The target is a DUF3077 domain-containing protein from Pseudomonas: MTHDLDSWTTVGTETCHDLYRIKPGVHVERAFQELSALLSMVRHLTQQADKNDDPVALEAARYLSALARALGTDIESGKALRDAIH

The starting binder is a nanobody: QVQLVESGGGLVQAGGSLRLSCAASGFTSSNNAMGWYRQAPGKEREFVAAIMRSSGFTYYADSVKGRFTISRDNAKNTVYLQMNSLKPEDTAVYYCAVFIISFGDPTTVTVYWGQGTQVTVSS

A model of the two together, with the target as the first chain:
């Protein structure tokens, strides 16, 4: 069982849009749930933009993709610190 | 130049308490963690406790849970280890460590160690 891998949090290092910062201390399970939700939204919006030639959907997909990148990288940073500690 | 200065070690009777301090300097990143490790004679260094600077999230070894408490004073850049209900098995050199995420690579961590402070718990 890998419970030690499930026992870390976001760090608060990553930002996006020169405005937002990932909140430190978000537990890894919730952080992954949020990431999964973001990626699902991006996939849906990208499909709608392609199918319907919808520029608002495209811009929303690009906007949320930056958040997903920041969250994913911050989760990885938390794991790196957790692994270095142990 | 990262520097870690430990203090608070000493001799104490079983059941007693000690508080260790570690003052850190020489780094600019706030995205770090600090912790305590210990090494008894003839044994490998083992993890005791750690705390994340930004969130205050803590980790403890099973052997010290409920007896030891790690905390930080971010203004002093200092980490503390409050050690209660001490046992002879806690006798060791206690080392402070700081874990710093490398600039430009959020998955690379550099570790710096203090010189250690002796804790001796007598029967």
């Amino acid at each position: 069982m890998t419970h030690d891998l499930d026992s870390w949090t976001t760090v608060g290092t990553e930002t996006c849009h020169d405005l937002y910062r990932i909140k430190p201390g978000v537990h890894v399970e919730r952080a992954f749930q949020e990431l999964s939700a973001l990626l699902s939204m991006v996939r849906h919006l990208t499909q709608q933009a392609d199918k319907n030639d919808d520029p608002v959907a495209l811009e929303a997909a690009r906007y949320l993709s930056a958040l997903a990148r920041a969250l994913g990288t911050d989760i990885e940073s938390g794991k790196a610190l957790r692994d270095a500690i142990h | 130049q990262v520097q870690l200065v430990e203090s608070g070690g000493g001799l104490v009777q079983a059941g007693g308490s000690l508080r260790l301090s570690c003052a850190a300097s020489g780094f600019t990143s706030s995205n770090n963690a600090m912790g305590w490790y210990r090494q008894a004679p003839g044994k490998e260094r083992e993890f005791v406790a750690a705390i994340m600077r930004s969130s205050g999230f803590t980790y403890y070894a099973d052997s010290v849970k409920g007896r030891f408490t790690i905390s930080r004073d971010n203004a002093k850049n200092t980490v503390y280890l409050q050690m209660n209900s001490l046992k002879p098995e806690d006798t060791a050199v206690y080392y402070c460590a700081v874990f710093i995420i490398s600039f430009g690579d959020p998955t690379t961590v550099t570790v710096y160690w203090g010189q250690g402070t002796q804790v001796t718990v007598s029967s």

The site combines a target helix, running through Thr73 to Ile85, with loops around Val11 and Pro24. The nanobody lays CDR3 along the helix, surrounds Ile85 with help from its framework, and meets the loops with CDR1 and CDR2. Numbering is sequential along each chain, not by antibody convention. Every structure and outcome here is computed rather than measured.

In round one, N31Q, F99N and V109A together are predicted to weaken binding greatly. Binder Asn31 originally hydrogen-bonds to target Thr13, while Phe99 and Val109 cover the target helix around Ala84. The variant cannot be placed reliably. Losing hydrophobic cover is a plausible cause, though no swap can be singled out, and the starting binder remains the working design.

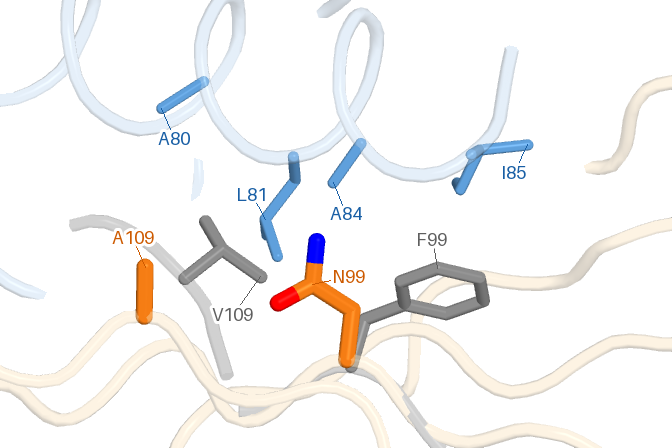
V109A and F99N are overlaid on the earlier pose by target Ala80, Leu81, Ala84 and Ile85, with old side chains gray, new ones orange and target residues blue. Throughout, dashed lines are the polar contacts of just the one model drawn; some don't hold up in repeat predictions, and the text doesn't count them.

The P106Q variant is expected to bind more strongly, and becomes the working design. The proline rests on target Thr73 and Ser77, whereas glutamine finds no lasting partner. The nanobody shifts, however, bringing its Met52 against target Val11 and letting its Ser55 hydrogen-bond to that residue's backbone. The benefit may come from this reseating.

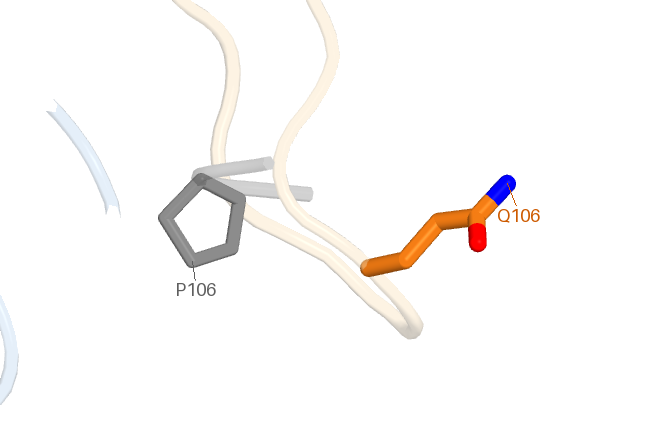
P106Q is shown with the old binder overlaid on the new pose and no target residue near enough to draw.

For T107I, predicted affinity is lower than the working design's. Isoleucine still lies against target Glu76 but loses threonine's hydrogen bond to it and trades Ala80 for Ser77. The longer side chain may sit less comfortably on the helix, and threonine stays.

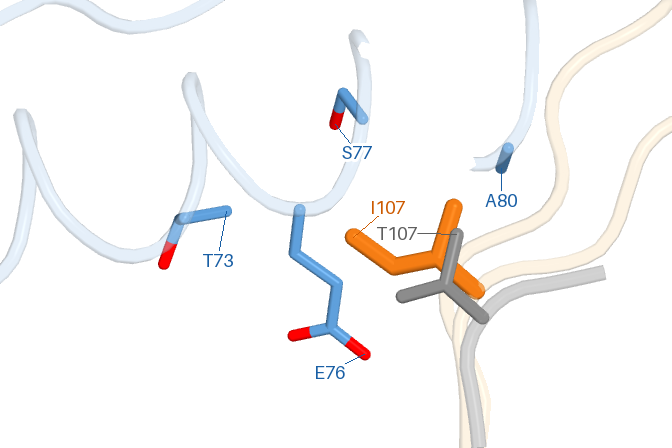
T107I is shown beside target Thr73, Glu76, Ser77 and Ala80.

When S54D is modelled, the complex is stabilized, and the swap is kept. Both side chains only graze target Gly12, Thr13 and Arg21, so the contacts do not explain the gain. Attraction between the new carboxylate and the arginine is one possibility.

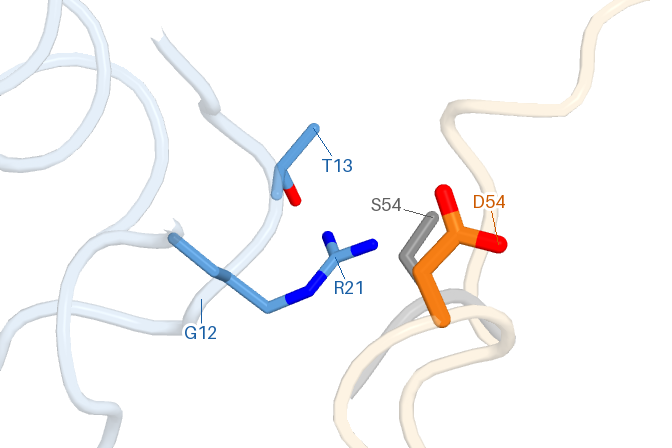
S54D is shown near target Gly12, Thr13 and Arg21.

Introduce S55G and you get a steep decline in predicted binding, with no dependable pose. Binder Ser55, which is retained, hydrogen-bonds to the backbone of target Val11 and nestles against Gly12 and Pro24. Glycine removes the side chain and may also loosen CDR2.

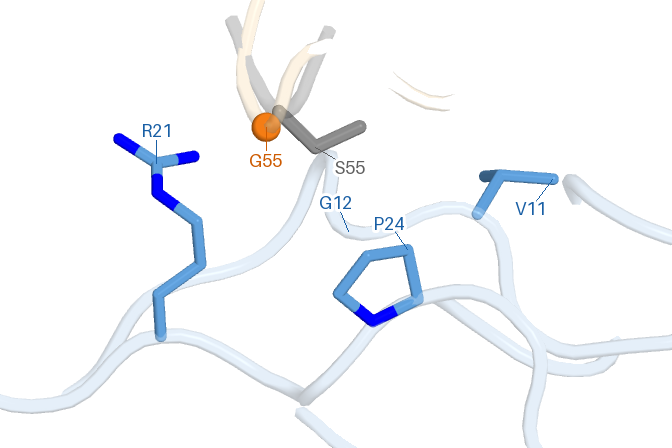
S55G is overlaid on the earlier pose among target Val11, Gly12, Arg21 and Pro24.

Set S55L against the working design, and the variant is predicted to bind far more weakly. Again no convincing pose emerges. Leucine has no hydroxyl and is probably too bulky for serine's place between the target loops, so it is dropped.

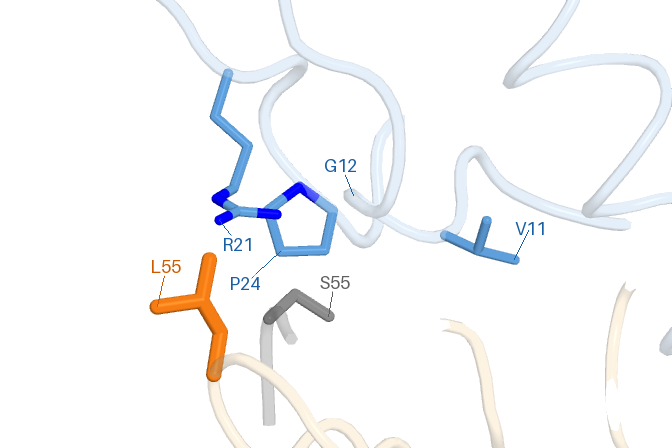
S55L is shown with target Val11, Gly12, Arg21 and Pro24.

F57I in the binder sharply weakens modelled binding and is discarded. The phenyl ring lies on target Pro24 and Gly25, while isoleucine merely brushes Thr9 and Gly25. The pose moves, and binder Met52 and Ser55 both let go of target Val11, suggesting that the flat ring helps seat the rest of CDR2.

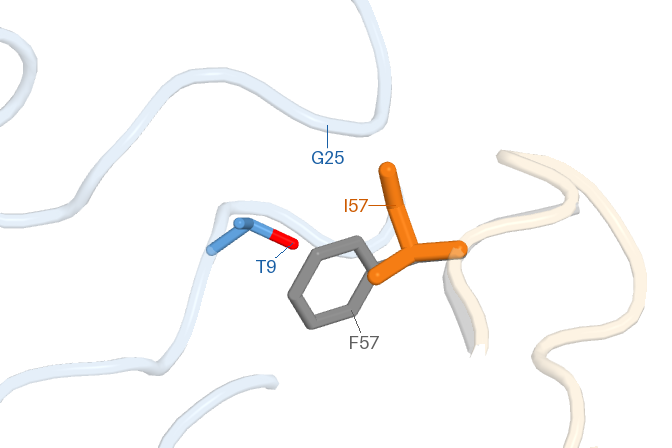
F57I is shown near target Thr9 and Gly25, with the old binder overlaid on the new pose.

The M52F variant is expected to bind much less strongly. Phenylalanine keeps methionine's partners, target Val11 and Leu81, and adds Thr13, so the contacts offer no explanation. Perhaps a flexible chain fits between loop and helix better than a rigid ring. Methionine stays.

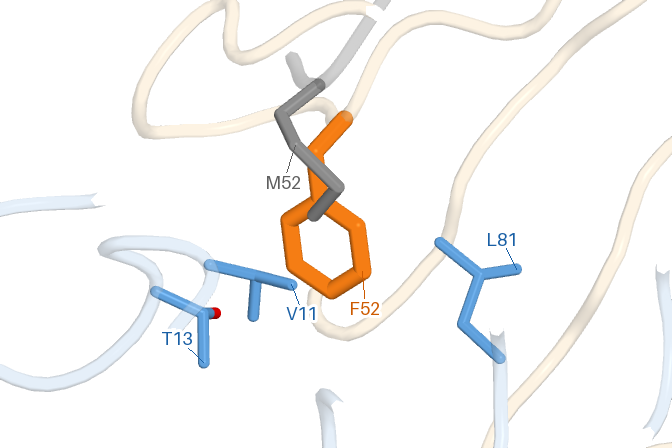
M52F is shown among target Val11, Thr13 and Leu81.

The next round combines F57Y, Y59M and F103I, and predicted affinity is higher. Binder Tyr57 keeps the ring on target Pro24 and Gly25, reaches Val11 and hydrogen-bonds to Thr9. Binder Met59 holds target Leu81 but gives up Ile85, and binder Ile103 meets target Thr73 as phenylalanine does. All three enter the working design, with the credit undivided.

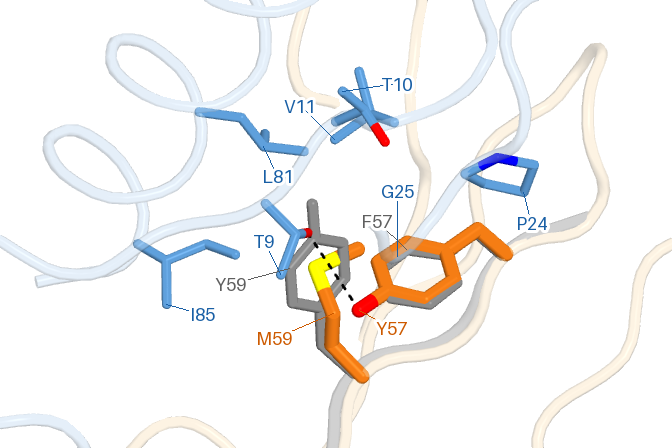
F57Y and Y59M are shown with target Thr9, Val11, Pro24, Gly25, Leu81 and Ile85.

When Y57W, F99W and T107F are modelled together, the complex is badly destabilized. The tryptophans keep their predecessors' neighbours, but the hydrogen bond to target Thr9 goes. Binder Phe107 leaves target Ala80 and reaches Thr73, which binder Ile103 no longer touches. Three larger side chains may crowd the interface, and none is kept.

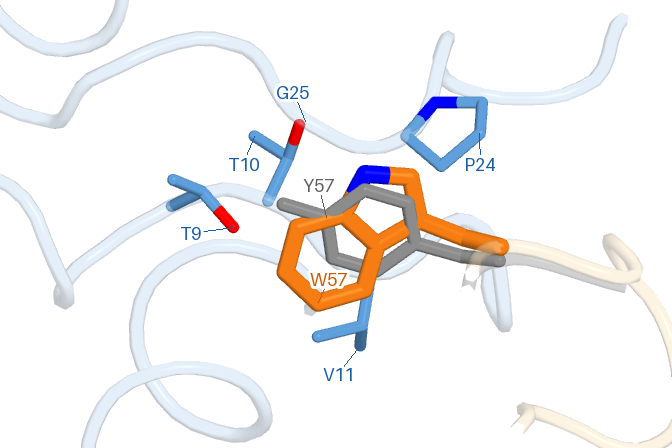
Y57W is shown against target Thr9, Val11, Pro24 and Gly25.

Introduce S55V and predicted binding declines, so serine stays. Valine touches target Arg21 and Pro24, but the hydrogen bond to Val11 disappears, and binder Met52 loses target Leu81. Taken with glycine and leucine, this suggests that the position needs both a small size and a hydroxyl.

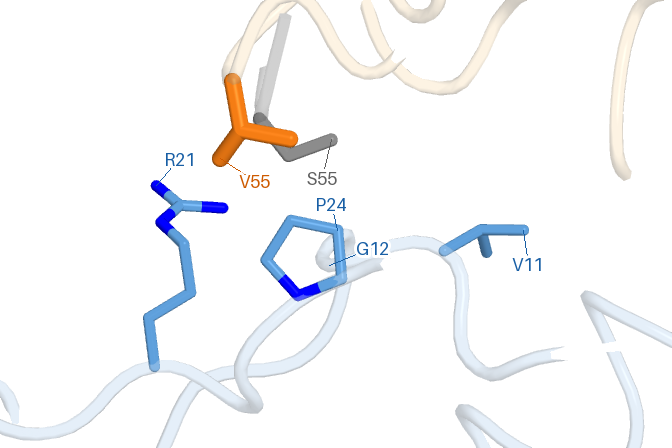
S55V is shown among target Val11, Gly12, Arg21 and Pro24.

Compare Y57F with the working design, and the two are predicted to bind about equally. Phenylalanine loses the hydrogen bond to target Thr9 while still covering Val11, Pro24 and Gly25. Tyrosine is retained, but the ring seems to do the work, and the hydroxyl alone is unlikely to explain the earlier gain from three swaps.

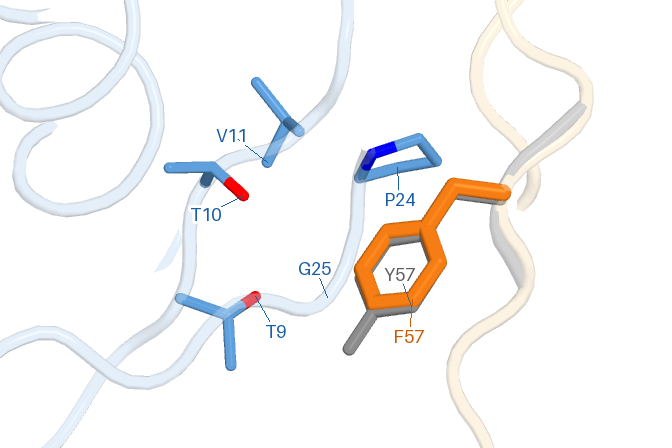
Y57F is shown beside target Thr9, Val11, Pro24 and Gly25.

Y57E, I103G and T107I together weaken computed binding and are set aside. Glutamate abandons the ring's seat on target Pro24 and Gly25, glycine loses Thr73, and isoleucine again exchanges Ala80 for Ser77. The nanobody shifts, making new contacts but breaking the hydrogen bond from its Ser55. T107I is unfavorable alone in an earlier round, though its share here is unknown.

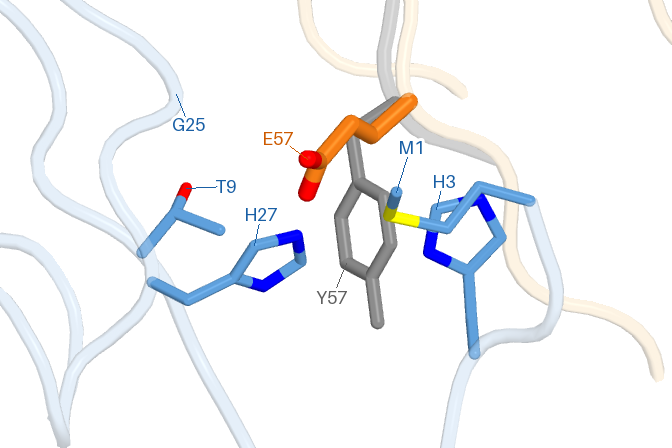
Y57E is shown near target Met1, Thr9, Gly25 and His27, with the old binder overlaid on the new pose.

The V111R variant is expected to bind about as strongly as the working design. Valine scarcely reaches target Ala84, whereas arginine hydrogen-bonds to its backbone. The cost of ordering a long, charged side chain may cancel that bond's value, and the swap is not adopted.

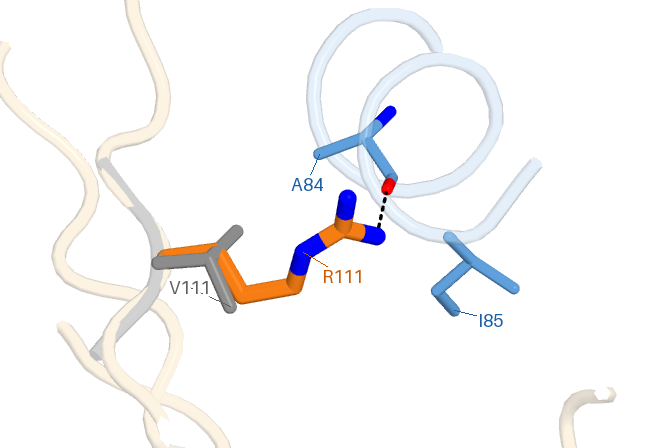
V111R is shown next to target Ala84 and Ile85.

For T107V, predicted affinity is similar, and threonine remains. Valine keeps target Glu76 and Ala80, adds Ser77, and hydrogen-bonds to Glu76 through its own backbone. It has nearly threonine's shape, so size appears to matter more here than the hydroxyl.

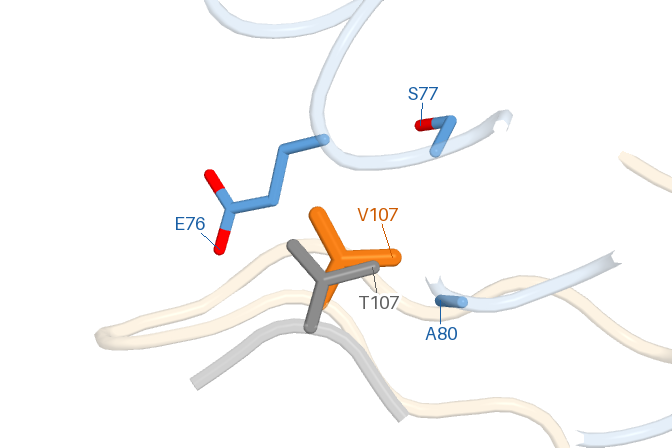
T107V is shown against target Glu76, Ser77 and Ala80.

When D54Y, S55P and Y57K are modelled, the complex is severely destabilized and has no trustworthy pose. These swaps remove the negative charge near target Arg21, the serine bonded to Val11 and the ring over Pro24 and Gly25. Any of those losses could contribute, and the working design stands.

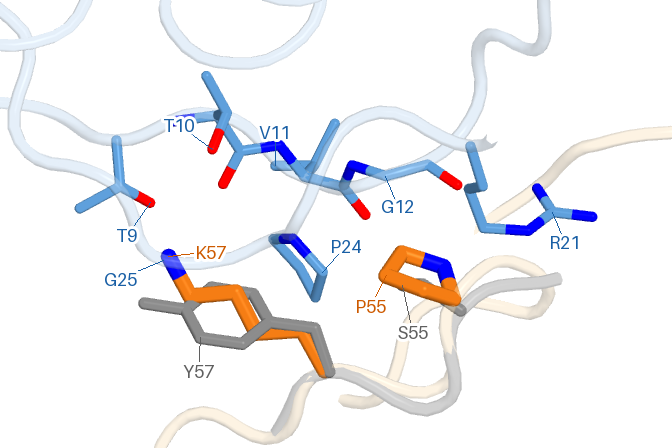
Y57K and S55P are overlaid on the earlier pose by target Thr9, Val11, Gly12, Arg21, Pro24 and Gly25.

Introduce Y57T, F99L and T107V, and predicted binding falls a long way, again without a reliable pose. T107V is tolerated alone, so suspicion falls on losing the rings of binder Tyr57, over the target loops, and binder Phe99, over target Leu81, Ala84 and Ile85. Their effects cannot be separated, and the variant is dropped.

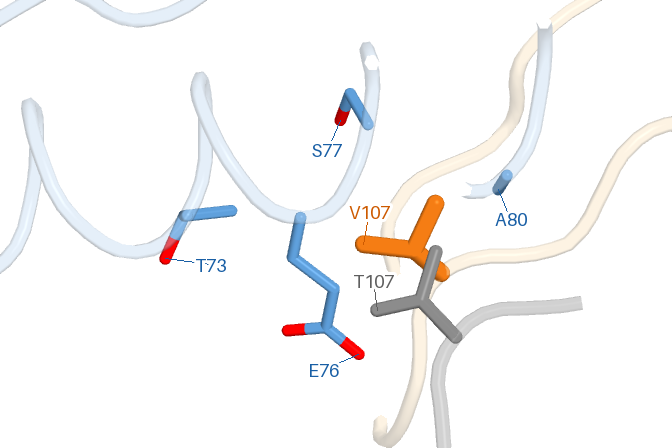
T107V is shown with target Thr73, Glu76, Ser77 and Ala80.

The best design overall carries S54D, F57Y, Y59M, F103I and P106Q. Its interface is modelled with confidence, and it is predicted to bind far better than the starting nanobody: QVQLVESGGGLVQAGGSLRLSCAASGFTSSNNAMGWYRQAPGKEREFVAAIMRDSGYTMYADSVKGRFTISRDNAKNTVYLQMNSLKPEDTAVYYCAVFIISIGDQTTVTVYWGQGTQVTVSS

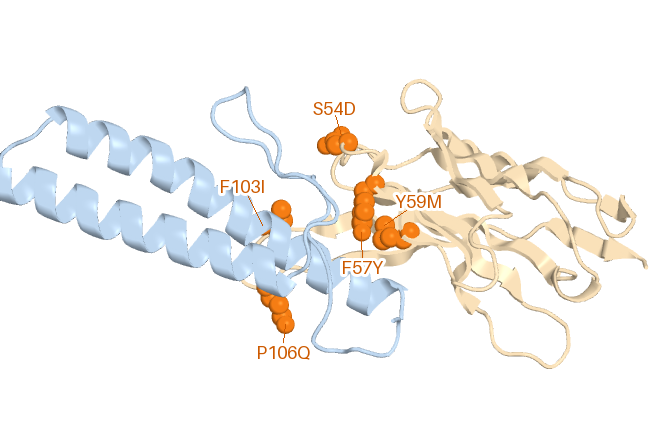
The whole final complex is shown with the target pale blue, the binder pale orange and the side chains that differ from the start as orange spheres.

Against the target loops, the predictions favor a closely fitted CDR2: flexible methionine at 52 bridging target Val11 and Leu81, aspartate at 54 near Arg21, serine at 55 bonded to the Val11 backbone, and tyrosine or phenylalanine at 57 over Pro24 and Gly25. Along the helix, they favor a compact threonine or valine at binder position 107, and glutamine over proline at 106. Binder Phe47, Met59, Phe99, Ile103 and Val109 supply hydrophobic cover there, and Tyr37 bonds to the backbone of target Ile85, although none of these is tested alone. The changes to avoid, on these predictions, are replacing the serine at 55, removing the ring at 57, adding a ring at 52, and enlarging the side chain at 107.